Researcher: The target is a bacterial DUF6881 domain-containing protein: MSRRTYIMVDHVHCHGDMPVRICSELDENRYELRKVEVFRDGSIGYAYDDIEAGPTGLGKLPVPPLEEIAQDPYEIFFPKEITQEEFEQIWKEIVEGAR

The starting design is a 91-residue minibinder: LPKKKYRLTVKFLDLQDGMRLVDEQIAVVEAANSEELAAAIREAVRELGYEPRPGPLLPVSDVAGFVASPKSDPSLLYYVHAKIRDYRPGQ

The predicted pose of the binder on its target:
């Protein structure tokens, strides 16, 4: 049975073209399956399969363990694991609501 | 293994000046797997005139992050923010 992981990463920075919040569904090998990004101005992007909305696309490298993200010496990240239910609520509100 | 093409949008952020954006470049790389992609990203940064610091890339989302210095001034430290996308002809 495939195990999926759901994460939220907040990223503190001053750049308008980089997301401040990244919500991801990861497969068992930690590759992104679905993703929502929120930017400083409140705009959103999302991606799944071959669909890219806004500037957002699925990652090409596996997402490292959250402890490694949190301990990055140069970037200010606040990663956490979220539940599937939390991710599905975000997806529904942002991706399905935007349709 | 067949190689795939990727387009990189590479930002250089000044670690010694509040992560201020100091350079942004586009590169195209080829790789057959994730290990080759990580190596190709570092080599692309070298071709852009920067020397990457040893160690692994830290991918978060669609971005690979690592430290590099301009070859012209190794005392400068930039955080490299390499956004990775599929290559699309005409881009």
């Amino acid at each position: 049975m495939s195990r999926r992981t759901y994460i939220m990463v907040d990223h503190v920075h001053c750049h308008g073209d980089m997301p401040v919040r990244i919500c991801s569904e990861l497969d068992e090998n930690r590759y992104e399956l679905r993703k929502v990004e929120v930017f400083r101005d409140g705009s959103i992007g999302y991606a799944y399969d071959d669909i890219e909305a806004g500037p957002t696309g699925l990652g090409k490298l596996p997402v490292p363990p959250l402890e490694e993200i949190a301990q990055d010496p140069y970037e200010i990240f606040f990663p956490k694991e979220i539940t599937q239910e939390e991710f599905e609520q975000i997806w529904k509100e942002i991706v399905e609501g935007a349709r | 293994l067949p190689k795939k093409k990727y387009r990189l949008t590479v930002k250089f952020l000044d670690l010694q000046d509040g992560m201020r954006l100091v350079d942004e470049q586009i590169a195209v790389v080829e790789a057959a797997n994730s290990e080759e992609l990580a190596a190709a990203i570092r080599e692309a940064v070298r071709e852009l005139g920067y020397e990457p610091r040893p160690g692994p890339l830290l991918p978060v989302s669609d971005v690979a992050g690592f430290v590099a210095s301009p070859k012209s001034d190794p005392s400068l430290l930039y955080y490299v923010h390499a956004k990775i996308r599929d290559y699309r002809p005409g881009q």

How does it sit?

Modeller: The structures and binding effects are all computed predictions, with nothing measured. The binder's fourth strand, through Leu58, Pro59 and Val60, covers a hydrophobic patch of target Leu61, Pro64, Ile69 and Phe77. Just beyond it, binder Ser61 hydrogen-bonds to target Lys35 and Glu37. The sixth strand runs past target Tyr74, Glu75, Met18 and Lys60, and salt bridges reach target Asp17, Lys35, Glu52 and Lys60.

Researcher: What does M19F+Y79R do?

Modeller: Binder Met19, in a loop, makes a backbone hydrogen bond to target His15, while Tyr79, on the sixth strand, rests against target Tyr74 and Glu75. Predicted binding is essentially unchanged. Phe19 meets target His13, His15 and Met18, and Arg79 pairs with target Glu75. However, the pose shifts and binder Lys11 loses its salt bridge, so gains and losses may cancel. The starting design stays.

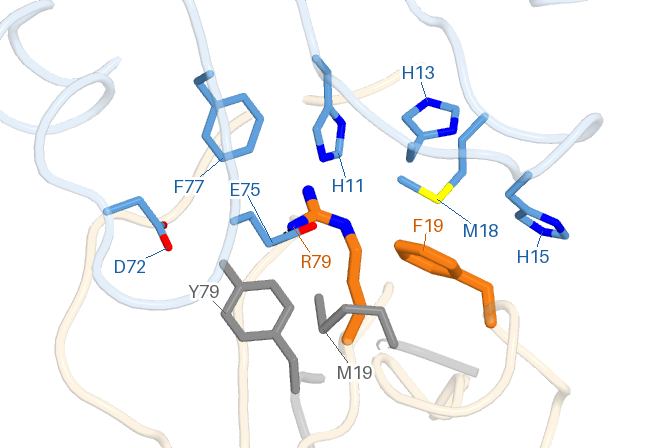
M19F+Y79R, with old side chains gray, new ones orange and target residues, including His13, His15, Met18 and Glu75, blue. Throughout, dashed lines are the polar contacts of just the one model drawn; the text follows the consensus of the predictions, so the two can differ.

Researcher: And S34E+L37V, in the first helix?

Modeller: Binder Ser34 only grazes target Tyr31 and Leu61, and binder Leu37 lies against that same leucine. The predicted effect is negative. Glu34 hydrogen-bonds to target Tyr31 and touches Pro62, while Val37 still reaches target Leu61. These contacts don't explain the decline.

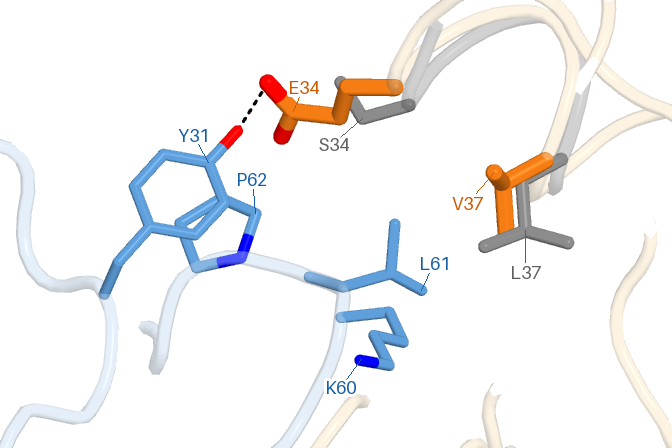
S34E+L37V beside target Tyr31, Leu61 and Pro62.

Researcher: What about M19I+L58I?

Modeller: Binder Met19 has its backbone bond to target His15, and Leu58 leans on target Pro64 and Asp72. Predicted binding is reduced. Ile19 touches target His15 without that bond, and Ile58 hardly reaches the patch. Branching nearer the backbone may fit poorly there, though either substitution could be responsible.

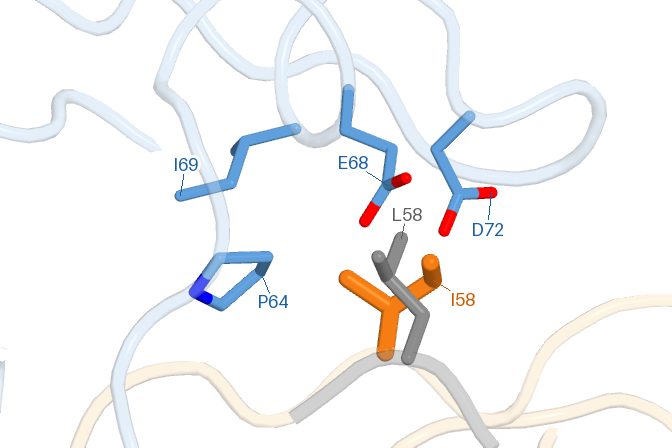
L58I with target Pro64, Ile69 and Asp72.

Researcher: How does K11Y+D62L fare?

Modeller: Binder Lys11, on the first strand, pairs with target Asp17. Loop residue Asp62 pairs with target Lys35 but sits near the like-charged Glu37. Together the substitutions reduce predicted binding. Tyr11 finds no lasting partner, and Leu62 meets target Val9 and Ile22 in a shifted pose. The new hydrophobic contact probably fails to repay the lost charge pairing.

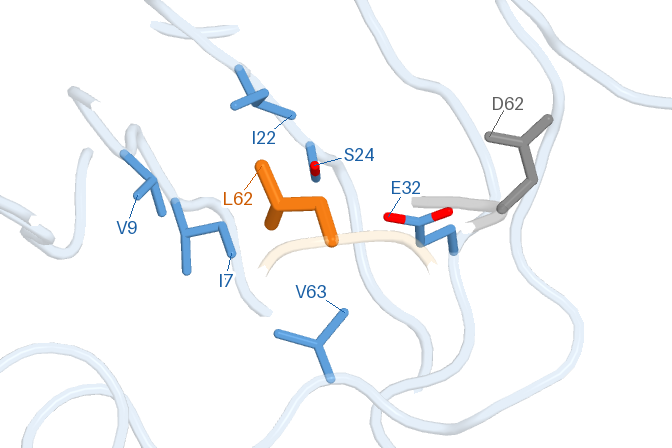
D62L near target Val9 and Ile22, with the old binder laid onto the new pose.

Researcher: What happens with R85Y alone?

Modeller: Binder Arg85, on the sixth strand, hydrogen-bonds to the backbone of target Pro55 and lies against Gly57. This variant has a negative predicted effect. Tyr85 holds no stable contact, and the pose moves. Arginine's long, flexible donor seems better suited to reaching that backbone.

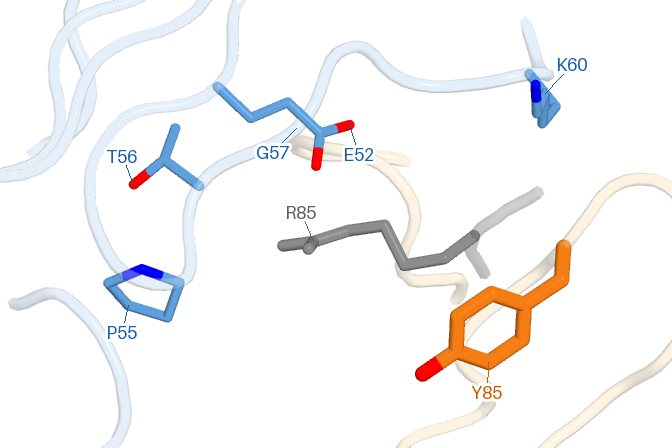
R85Y near target Glu52, Pro55 and Gly57.

Researcher: And S61N?

Modeller: Binder Ser61 sits against target Ile22 while bonding to Lys35 and Glu37. Predicted binding is reduced. Asn61 only brushes its neighbours, and binder Val60 loses target Ile69. Although also polar, the larger amide apparently cannot reproduce the hydroxyl's geometry.

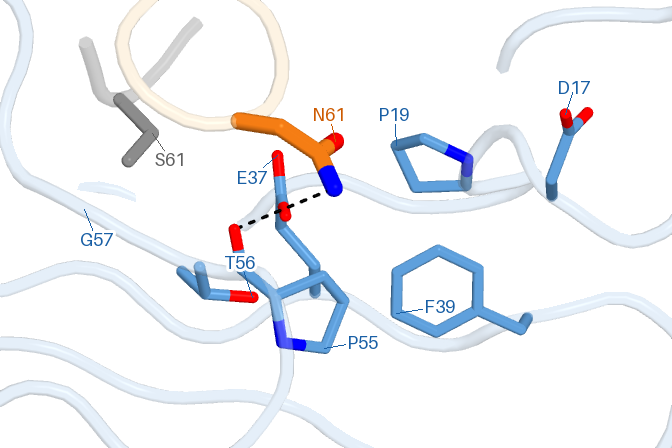
S61N near target Pro19, Glu37 and Gly57, with the old binder laid onto the new pose.

Researcher: What about S61K?

Modeller: It replaces the same serine, with its bonds to target Lys35 and Glu37. The predicted effect is strongly negative. No reliable pose emerges, so contacts cannot be assigned. A long cation might be crowded here, or repelled by target Lys35.

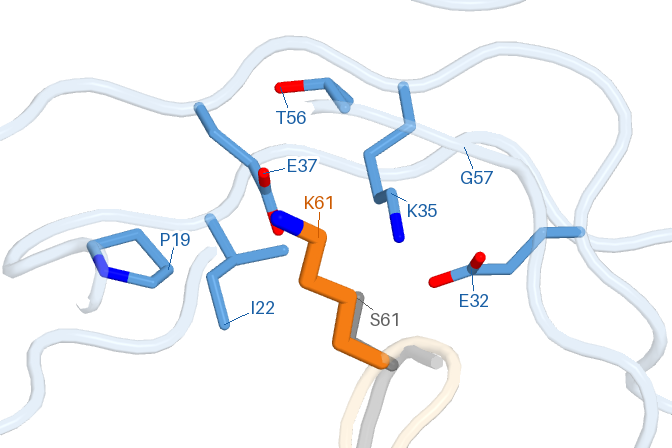
S61K laid onto the earlier design's pose, near target Ile22, Lys35 and Glu37.

Researcher: And L21R+S61R?

Modeller: Binder Leu21, in a loop, skims target His15, and Ser61 again starts with its hydrogen bonds. The pair reduces predicted binding. Arg21 forms a salt bridge with target Asp17, while Arg61 touches target Ile22 without the serine's bonds, and the fourth strand loses some packing. That fits a preference for a small polar residue at binder position 61, though this variant doesn't isolate it.

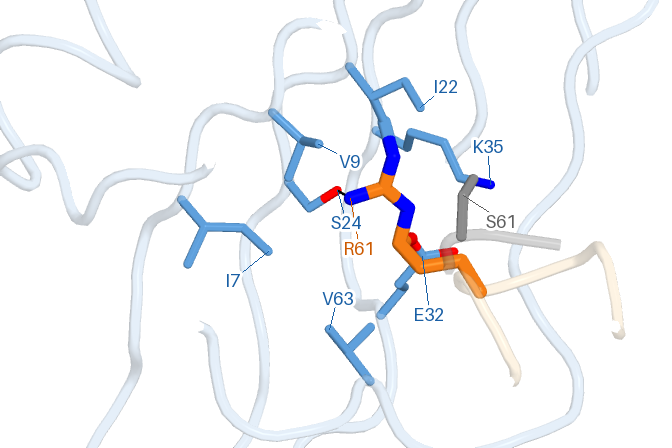
S61R among target Ile22, Glu32 and Lys35.

Researcher: What does V60I+G90N do?

Modeller: Binder Val60 sits on target Ile69 and Phe77, while Gly90, in the terminal loop, has no consistent contact. Predicted binding is greatly improved, making this the best design so far. Ile60 keeps the same partners, and Asn90 stays unengaged. Elsewhere, binder Met19 and His81 gain contacts with target Glu75, and binder Arg85 pairs with target Glu52. Isoleucine's extra carbon plausibly fills the hydrophobic patch better, but the substitutions aren't separated. Both carry forward.

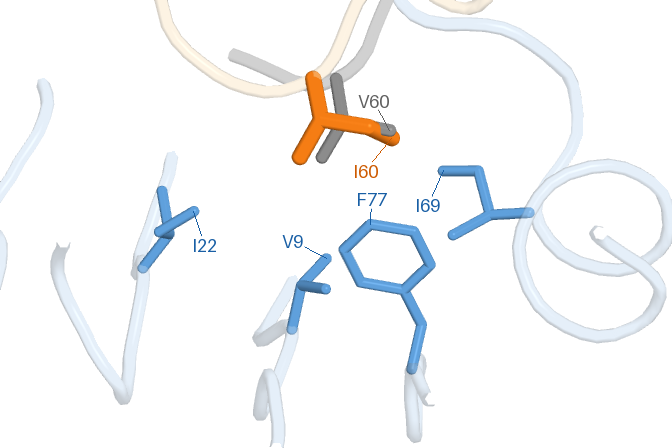
V60I with target Val9, Ile22, Ile69 and Phe77.

Researcher: On that background, what about K83R?

Modeller: Binder Lys83, on the sixth strand, scarcely reaches target Pro55. The predicted effect is positive, and K83R joins the best design so far. Arg83 forms a salt bridge with target Asp17 and hydrogen-bonds to its backbone. The broad guanidinium group can engage both at once, which may explain the gain.

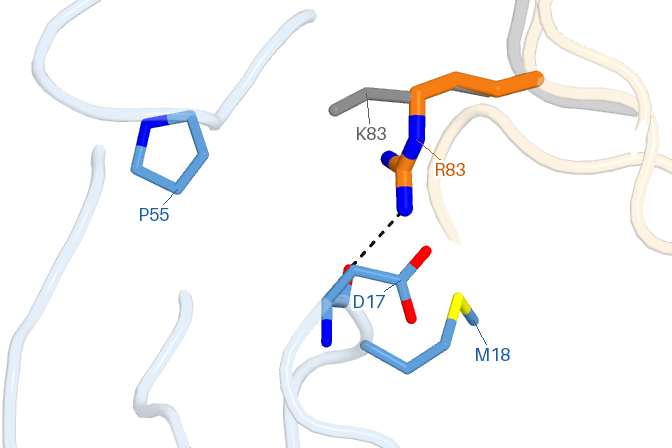
K83R beside target Asp17, Met18 and Pro55.

Researcher: How does I60K compare?

Modeller: Binder Ile60 covers target Ile69 and Phe77. Predicted binding is sharply reduced. Lys60 still touches target Phe77 and forms salt bridges with Asp72 and Glu75, but leaves Ile69, and the binder's first helix loses contacts. Charge pairs seem a poor replacement for hydrophobic packing here.

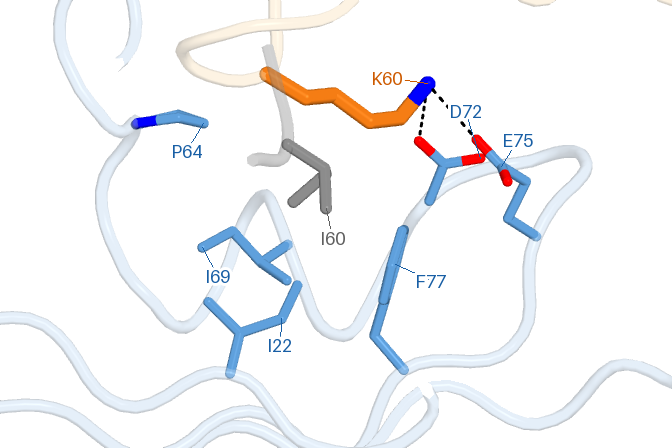
I60K with target Ile69, Asp72, Glu75 and Phe77.

Researcher: And P59L+V63Y?

Modeller: Binder Pro59 rests on target Leu61 and Pro64, and Val63, on the fifth strand, touches target Met18. There is a large negative predicted effect. In a shifted pose, Leu59 keeps only target Leu61, and Tyr63 meets target Phe77 instead. Losing proline's rigidity or adding a bulky ring could each displace the strands.

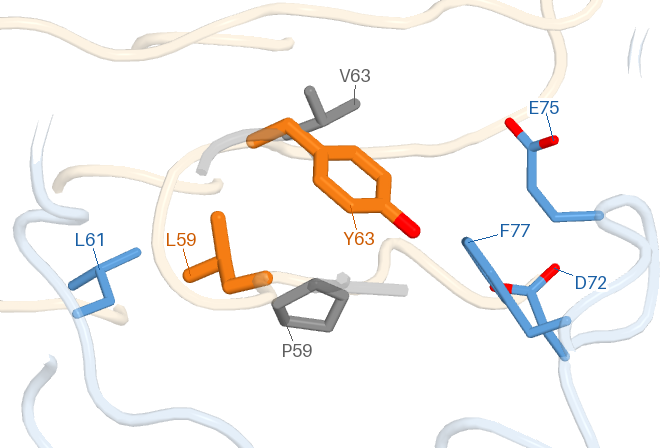
P59L+V63Y near target Leu61 and Phe77, with the old binder laid onto the new pose.

Researcher: What about R53Y?

Modeller: Binder Arg53 lies in a loop with no regular target partner. Predicted binding is about the same, and the substitution isn't kept. Tyr53 is equally unengaged, probably explaining the tolerance. The salt bridge from binder Arg83 to target Asp17 disappears, which suggests that this bridge alone isn't decisive.

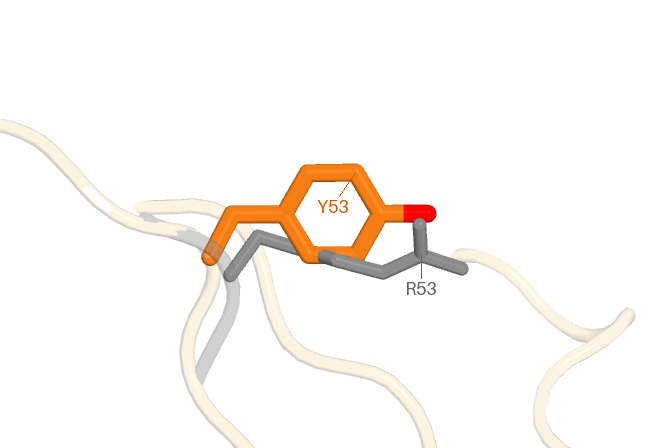
R53Y, with no target residue close enough to be drawn.

Researcher: What happens with S61G?

Modeller: In the best design so far, binder Ser61 hydrogen-bonds to target Glu37. Glycine reduces predicted binding. It makes only glancing contact with target Glu32, Lys35 and Gly59. Binder Asp62 also comes near the like-charged target Glu37, and binder Arg83 loses its salt bridge. Small size alone seems insufficient, so the hydroxyl probably matters.

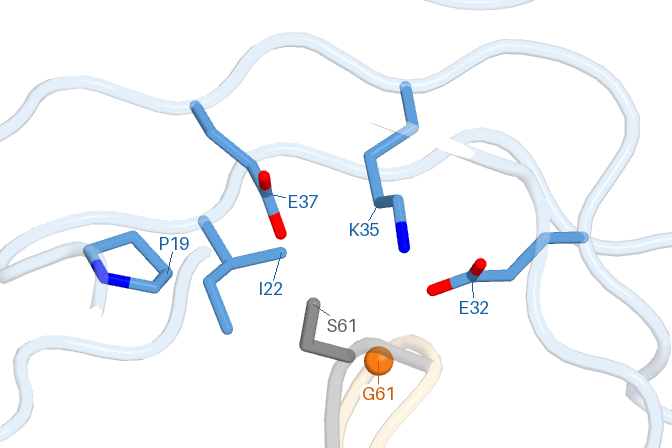
S61G near target Glu32, Lys35 and Glu37.

Researcher: And L37K+D62P?

Modeller: Binder Leu37 contacts target Leu61, while Asp62 now only skirts target Lys35 and the target loop from Gly57 to Gly59. Predicted binding is greatly reduced, and the complex cannot be placed with confidence. Lysine may be unwelcome against a hydrophobic residue, or proline may distort the binder loop.

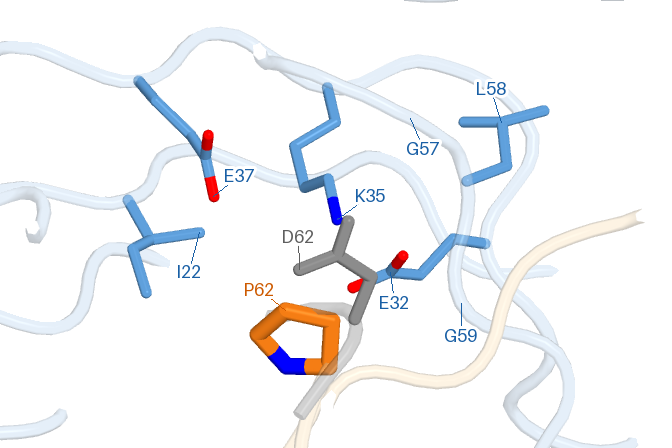
D62P near target Lys35, Gly57, Leu58 and Gly59.

Researcher: What does Y6Q do?

Modeller: Binder Tyr6, on the first strand, lies against target Lys60. The predicted effect is strongly negative. Gln6 still touches that lysine, but binder Arg83 loses its hold on target Asp17. The ring may offer a broader packing surface or support the binder's sheet, though the local contacts don't explain so large a drop.

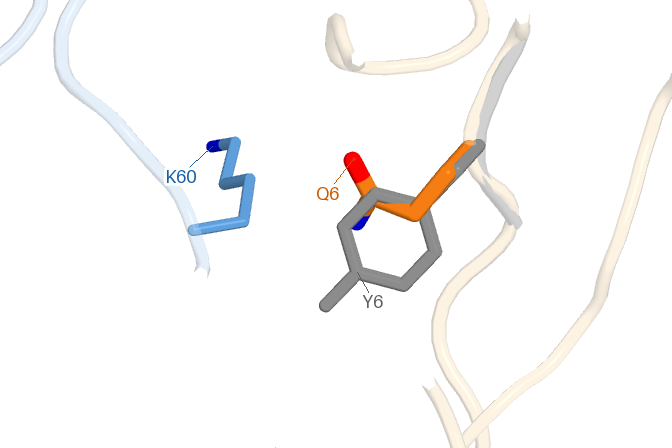
Y6Q beside target Lys60.

Researcher: Which design is best overall?

Modeller: The one carrying V60I+K83R+G90N, with a confidently modelled interface and greatly improved predicted binding over the start. Its sequence is: LPKKKYRLTVKFLDLQDGMRLVDEQIAVVEAANSEELAAAIREAVRELGYEPRPGPLLPISDVAGFVASPKSDPSLLYYVHARIRDYRPNQ

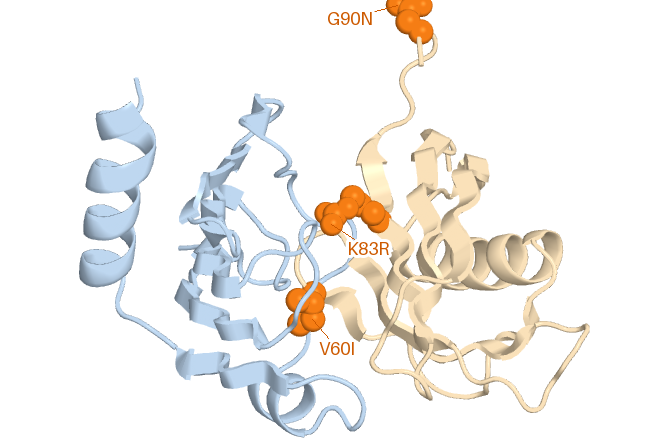
The whole final complex, with the target pale blue, the binder pale orange and the side chains changed by V60I+K83R+G90N as orange spheres.

Researcher: So what does this target want from a binder?

Modeller: The predictions favor a closely fitted hydrophobic strand, with binder Leu58, Pro59 and Ile60 over target Leu61, Pro64, Ile69 and Phe77. Beside it they favor a small hydroxyl at binder position 61, facing target Glu37, where serine outperforms glycine, asparagine and lysine.

Around that core, they favor arginines at binder positions 83 and 85, which reach both acidic side chains and backbone, at target Asp17 for the first and target Glu52 and Pro55 for the second. They also favor keeping aromatic binder Tyr6 against target Lys60. Binder Leu37 on target Leu61 and binder Lys11 by target Asp17 look worth keeping too, although, as with binder Leu58 and Pro59, that evidence comes from paired substitutions.

The predictions argue against a positive charge at binder position 60, against enlarging or removing the side chain at 61 and, less certainly, against adding or removing prolines nearby. A new salt bridge or hydrophobic contact is not expected to help if it disturbs the existing fit.